A tyrosine on one of the target's strands sat amid the site covered by this nanobody, within reach of both CDR1 and CDR3. The target was a Tubby C 2 family protein. All structures and outcomes here came from computation, and none was measured.

Target sequence: MSEFFIQEQQLSNVTRTLVKDEDGKSLFLLVGRWGTRGDALSLYTMSGELVASIRQTSFAFGSRFELYKGFEKVGVLRKILNLNADFYYIQHMHWTVLGDIKNHRYSIYQVNHKVMAMSKATLFSGDYFSLDVTNDEDAPLCICVAAVLDYWLYNKKKKQDHKPIIGWGTC

Starting nanobody: EVQLVESGGGLVQPGGSLTLSCAASGFTLPIPLMAWYRQAPGKKRELVAFIPFVGTTSYMDSVKGRFTISRDNAKNSVYLQMNSLRAEDTAVYYCAAFEAGADDFSWGQGTLVTVSS

Numbering runs sequentially along each chain and follows no antibody scheme. At the start, that tyrosine, target Tyr89, met binder Pro32 and Phe98. The binder's Leu33, Leu47, Phe50 and Phe105 covered a hydrophobic patch formed by target Ile80, Leu81, Leu83 and Phe87.

## Variant 1: A100S, A102Y

Together, the CDR3 changes A100S and A102Y left predicted binding about the same. Binder Ala100 had only grazed target Tyr89 and His94, whereas serine packed against His94 and hydrogen-bonded to it. However, Tyr102 lost alanine's backbone hydrogen bond to target Gln91, and packing on target Leu81 thinned. Gains and losses may have cancelled, and the start remained the current lead.

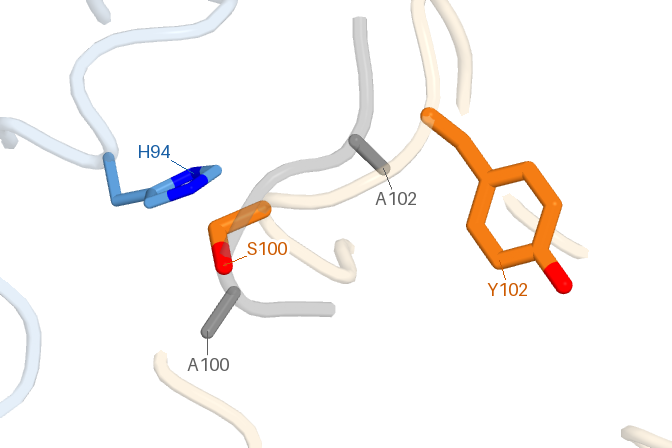
A100S and A102Y near target His94, with the old binder laid onto the new pose, old side chains in gray, new ones in orange and target residues in blue. In every panel, a dashed line is a polar contact in that particular model; the text follows the consensus of the predictions, so the two can differ.

## Variant 2: A100D

A100D was predicted to boost binding greatly. Where alanine had made little contact, aspartate hydrogen-bonded to target Tyr89 and the backbone of His92, and packed against Tyr89, Gln91 and His94. Its own backbone also bonded to Gln91. A short carboxylate probably suited this cluster of hydrogen-bond donors. This variant became the current lead.

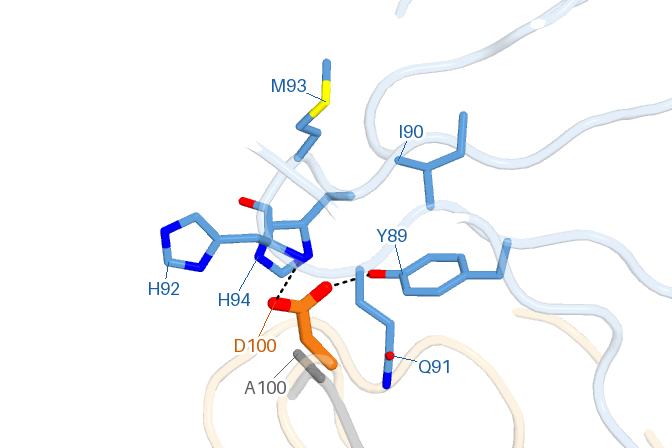
A100D beside the target stretch from Tyr89 to His94.

## Variant 3: P52A, F53L

Pairing P52A with F53L in CDR2 diminished predicted binding, so the pair was not kept. Binder residue 52 traded target Phe87 for Leu98, while Leu53 rested on target Val111 as phenylalanine had. Binder Pro30 lost its contact with Val111. Two smaller side chains may have covered this hydrophobic surface less fully.

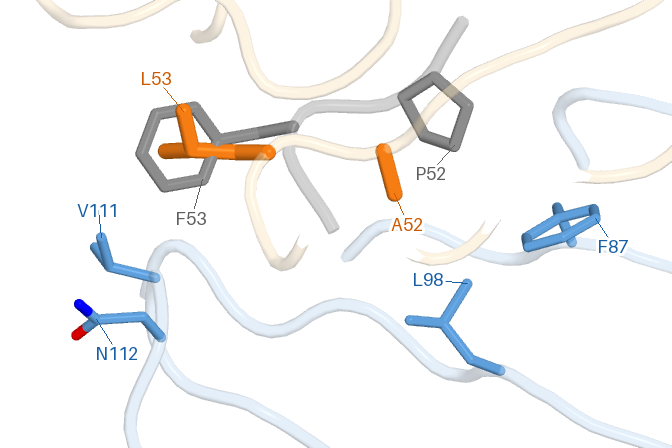
P52A and F53L with target Phe87, Leu98, Val111 and Asn112.

## Variant 4: P52A

On its own, P52A made no appreciable difference to predicted binding and was set aside. Alanine again touched target Leu98 in place of Phe87, apparently an even exchange of hydrophobic partners. That pointed to F53L, alone or in combination, as the source of the previous decline.

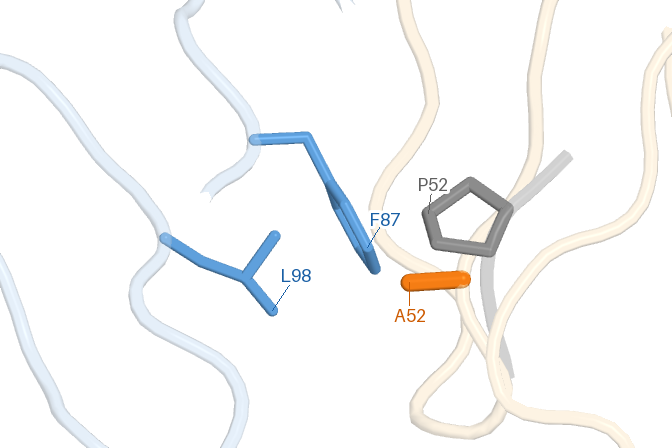
P52A alongside target Phe87 and Leu98.

## Variant 5: V54A, F98Q

The combination of V54A and F98Q was predicted to diminish binding severely and was dropped. In the current lead, binder Val54 lay against target Leu98 and Asn112, and binder Phe98 against target Ile80 and Tyr89. The variant could not be placed reliably on the target. Lost hydrophobic bulk was a plausible cause, though neither change was tested separately.

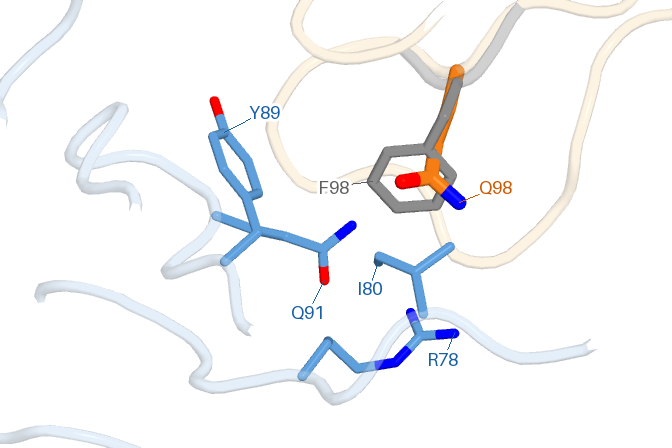
F98Q laid onto the earlier design's pose, with target Arg78, Ile80, Tyr89 and Gln91.

## Variant 6: P32L, P52A

P32L in CDR1, joined by P52A, boosted predicted binding. Binder Pro32 had touched only target Tyr89, while leucine also reached Thr96 and Val111. Binder Ala52 made its familiar switch to target Leu98. Because P52A alone had been neutral, leucine's longer reach was the likely source of the gain. Both changes entered the current lead.

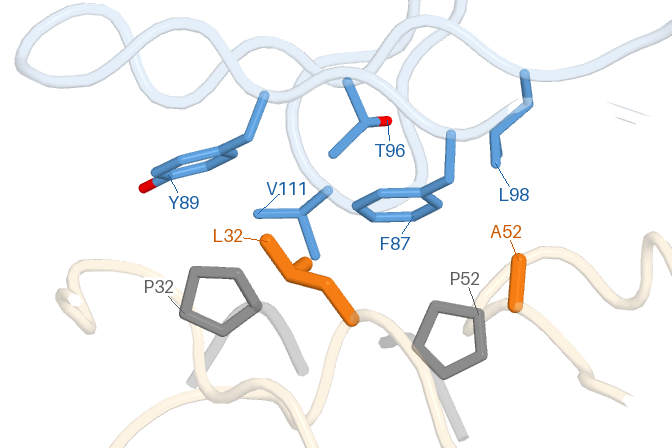
P32L and P52A with target Phe87, Tyr89, Thr96, Leu98 and Val111.

## Variant 7: L32F, D103N

With L32F and D103N, predicted binding diminished sharply, and the current lead stood. Phenylalanine kept leucine's target partners, Tyr89, Thr96 and Val111, and asparagine kept the backbone hydrogen bond to target Arg78, so local contacts did not explain the drop. Farther away, binder Ser58 lost its bonds to the backbone of target Asn84 and Ala85.

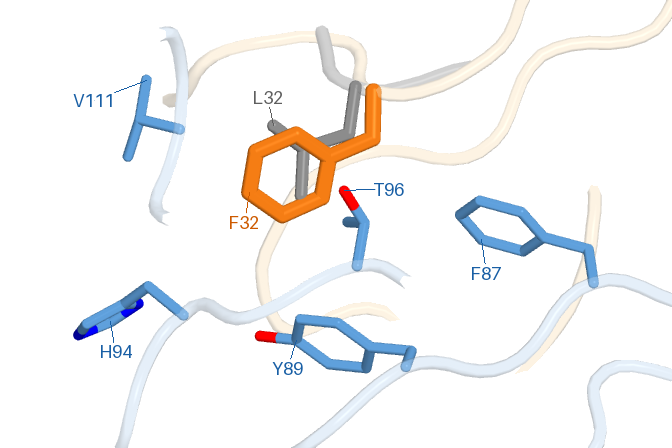
L32F among target Phe87, Tyr89, His94, Thr96 and Val111.

## Variant 8: A52T, S58A

A52T plus S58A was predicted to diminish binding, and neither was retained. Threonine touched target Leu98 just as alanine had. Binder Ser58 had packed against target Leu83 and Ala85 and hydrogen-bonded to the backbone of Asn84 and Ala85, but Ala58 scarcely reached that loop. The missing hydroxyl offered a reasonable explanation, although the threonine could have contributed.

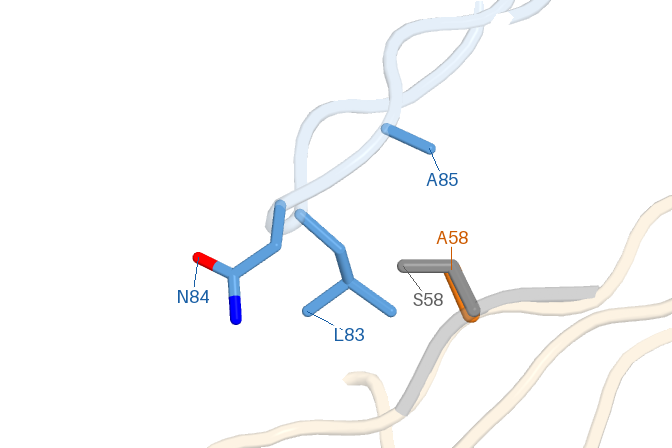
S58A next to target Leu83, Asn84 and Ala85.

## Variant 9: V54I, F105P

Introducing V54I and F105P greatly diminished predicted binding, so both were discarded. Binder Ile54 kept target Tyr109 and Asn112 and added Leu98. Proline, however, gave up the packing of binder Phe105 against target Ile80 and Leu81. The nanobody shifted, and its Leu47 and Phe50 also left Leu81. Removing the ring, or constraining the backbone, may have unsettled this whole patch.

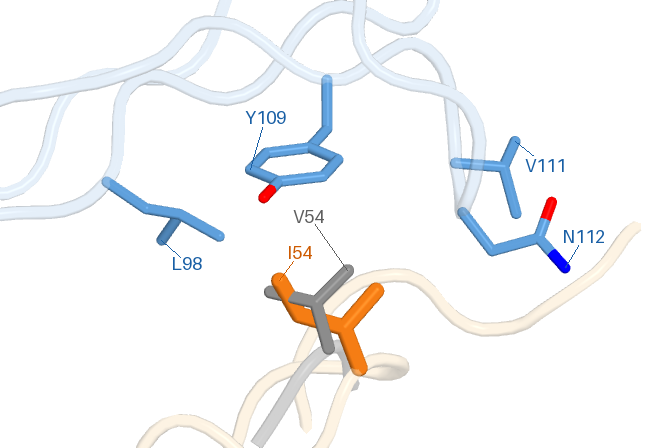
V54I with target Leu98, Tyr109, Val111 and Asn112.

## Variant 10: D104S

Predicted binding held steady with D104S, which was not adopted. Binder Asp104 had only brushed target Arg78, and serine found no consistent partner. The acidic side chain seemed to contribute little here.

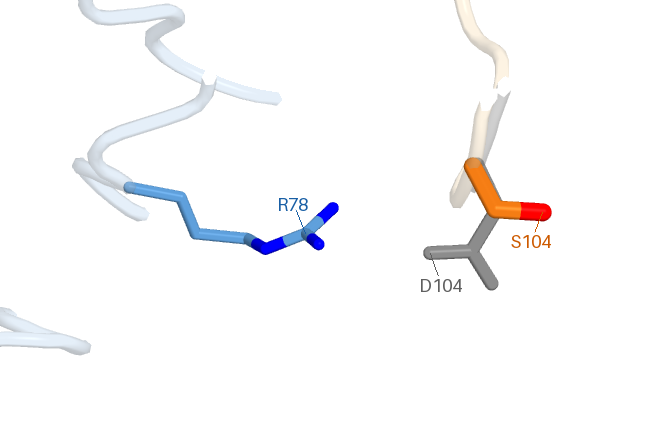
D104S near target Arg78.

## Variant 11: A52V, F53I

A52V and F53I together were predicted to boost binding. Binder Val52 touched both target Phe87 and Leu98, where alanine had reached only Leu98. Binder Ile53 kept target Val111 but lost Asn112. Nearby, binder Phe50 gained contact with target Asn82, and binder Thr56 with target Leu98. Compact, branched side chains may have fitted this surface more closely. The credit belonged to the pair, and both were carried into the current lead.

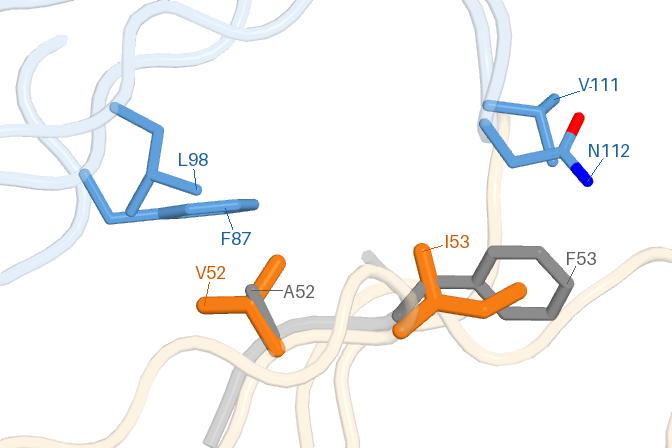
A52V and F53I with target Phe87, Leu98, Val111 and Asn112.

## Variant 12: D104E

D104E left predicted binding essentially unchanged, and aspartate stayed. In the current lead, binder Asp104 now formed a salt bridge with target Arg78, which the longer glutamate did not maintain. Salt bridges often yield little net benefit when water competes for both charges, which could explain the indifference.

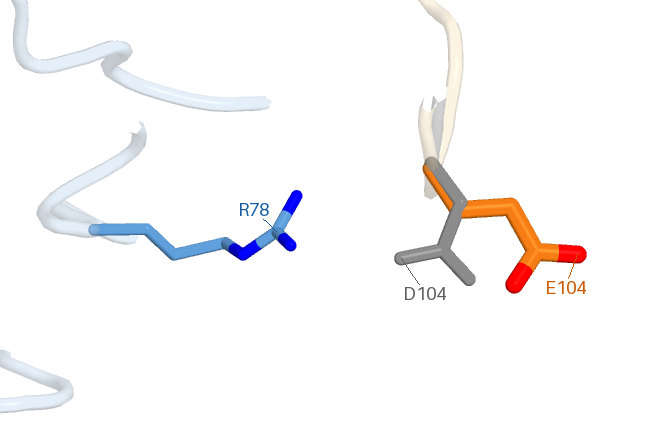
D104E beside target Arg78.

## Variant 13: V54S, F98Y

The variant carrying V54S and F98Y was predicted to diminish binding drastically and went no further. Binder Val54 had covered target Tyr109 and Asn112, and binder Phe98 had covered target Ile80 and Tyr89. No dependable model of the new complex emerged. Both changes put hydroxyls where nonpolar groups had packed, a possible cost that could not be assigned to either one.

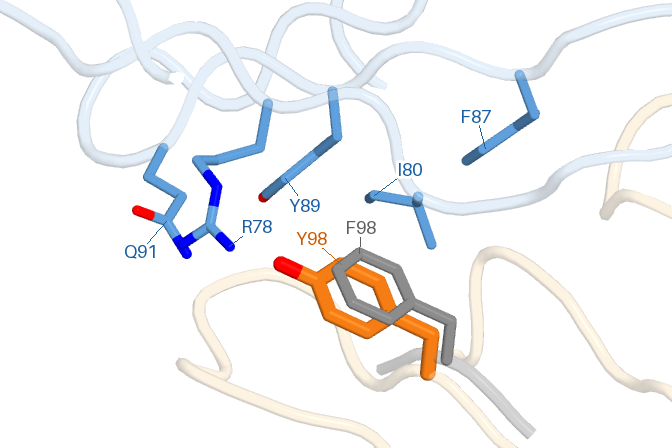
F98Y with target Arg78, Ile80, Phe87, Tyr89 and Gln91.

## Variant 14: D103T

D103T had little effect on predicted binding, leaving the current lead in place. Threonine preserved the backbone hydrogen bond to target Arg78 but lost aspartate's bond to target Gln91. That side-chain bond therefore looked dispensable.

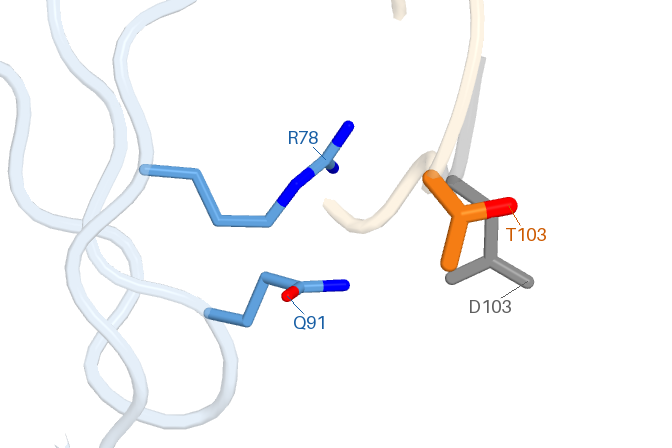
D103T near target Arg78 and Gln91.

## Variant 15: G101V

The single change G101V diminished predicted binding steeply, so glycine was retained. The residue's backbone hydrogen bond moved from target Tyr89 to Gln91, and the nanobody repositioned. Binder Leu47 and Phe50 came off target Leu81, and a new salt bridge from binder Asp103 to target Arg78 did not compensate. CDR3 probably depended on glycine's small size or backbone freedom.

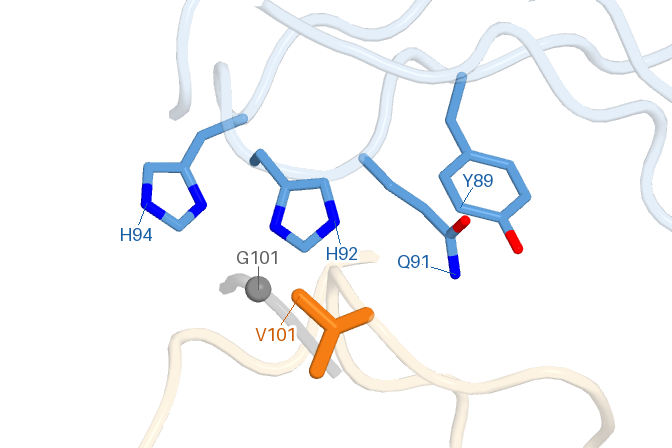
G101V with target Tyr89, Gln91, His92 and His94.

## Variant 16: V54A, D100L

Combining V54A with D100L was predicted to diminish binding heavily, and the pair was rejected. Binder Ala54 still touched target Asn112 but no longer reached Tyr109. Binder Leu100 rested against target His94 without aspartate's hydrogen bonds to Tyr89 and His94. Either loss could have mattered.

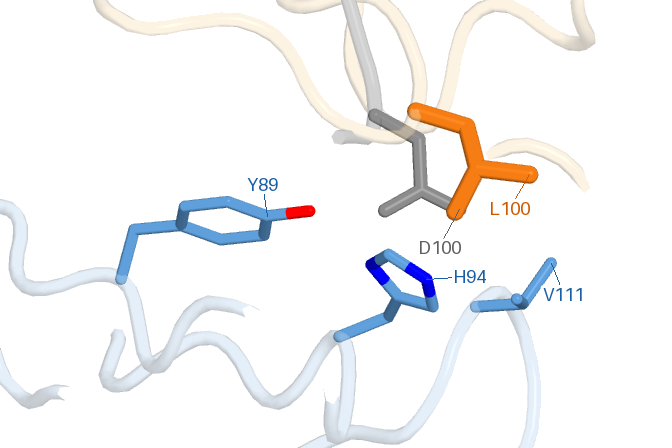
D100L with target Tyr89, His94 and Val111.

## Variant 17: L33A, D100V

After L33A and D100V, predicted binding was again greatly diminished, and neither change was kept. Binder Ala33 retained target Phe87 but lost Leu81. Binder Val100 touched target His94, yet its side chain could not replace aspartate's hydrogen bonds. This fitted a preference for polar chemistry at position 100, though thinner packing may have shared the blame.

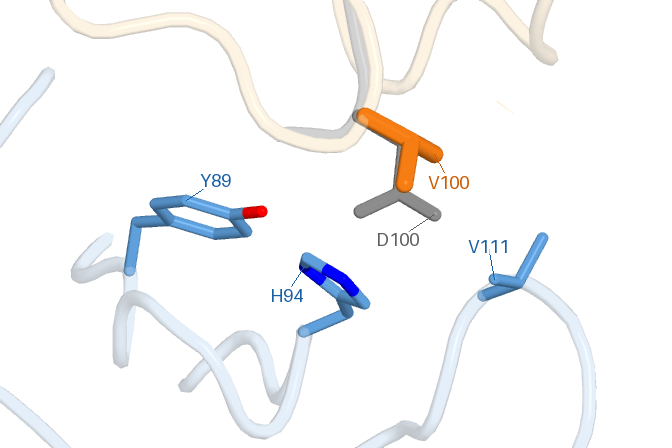
D100V alongside target Tyr89, His94 and Val111.

## The overall best design

Variant 11 ranked highest. Relative to the start it carried P32L, P52V, F53I and A100D, which together were predicted to boost binding greatly, and its interface was modelled with confidence.

Final nanobody: EVQLVESGGGLVQPGGSLTLSCAASGFTLPILLMAWYRQAPGKKRELVAFIVIVGTTSYMDSVKGRFTISRDNAKNSVYLQMNSLRAEDTAVYYCAAFEDGADDFSWGQGTLVTVSS

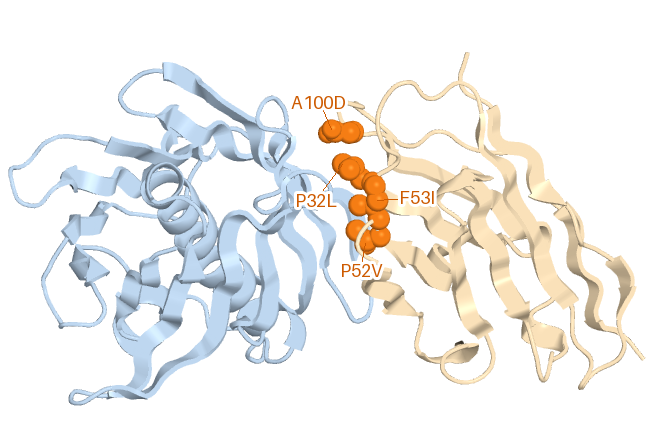
The whole final complex, with the target in pale blue, the binder in pale orange and side chains that differ from the start as orange spheres.

## What this target wanted

The predictions favored broad hydrophobic coverage with a few well-placed polar groups. The clearest preference was for aspartate at binder position 100, hydrogen-bonding to target Tyr89 and His94, with glycine beside it at 101. They also favored binder Leu32 spanning target Tyr89 and Val111, and the binder pair Val52 and Ile53 over target Phe87, Leu98 and Val111.

The best models kept binder Leu33, Leu47, Phe50 and Phe105 around target Leu81, binder Phe98 on target Ile80 and Tyr89, and binder Val54 on target Tyr109. The hydroxyl of binder Ser58 held the target loop at Asn84 and Ala85. Support for these positions was less direct, coming from contacts or paired changes.

The predictions argued against valine at binder position 101. They also disfavored pairs of changes that made position 100 nonpolar, put phenylalanine at 32, removed the hydroxyl at 58, or reduced hydrophobic character at 33, 54, 98 or 105. There was more freedom at 103, which accepted threonine, and at 104, which accepted serine or glutamate with little predicted effect.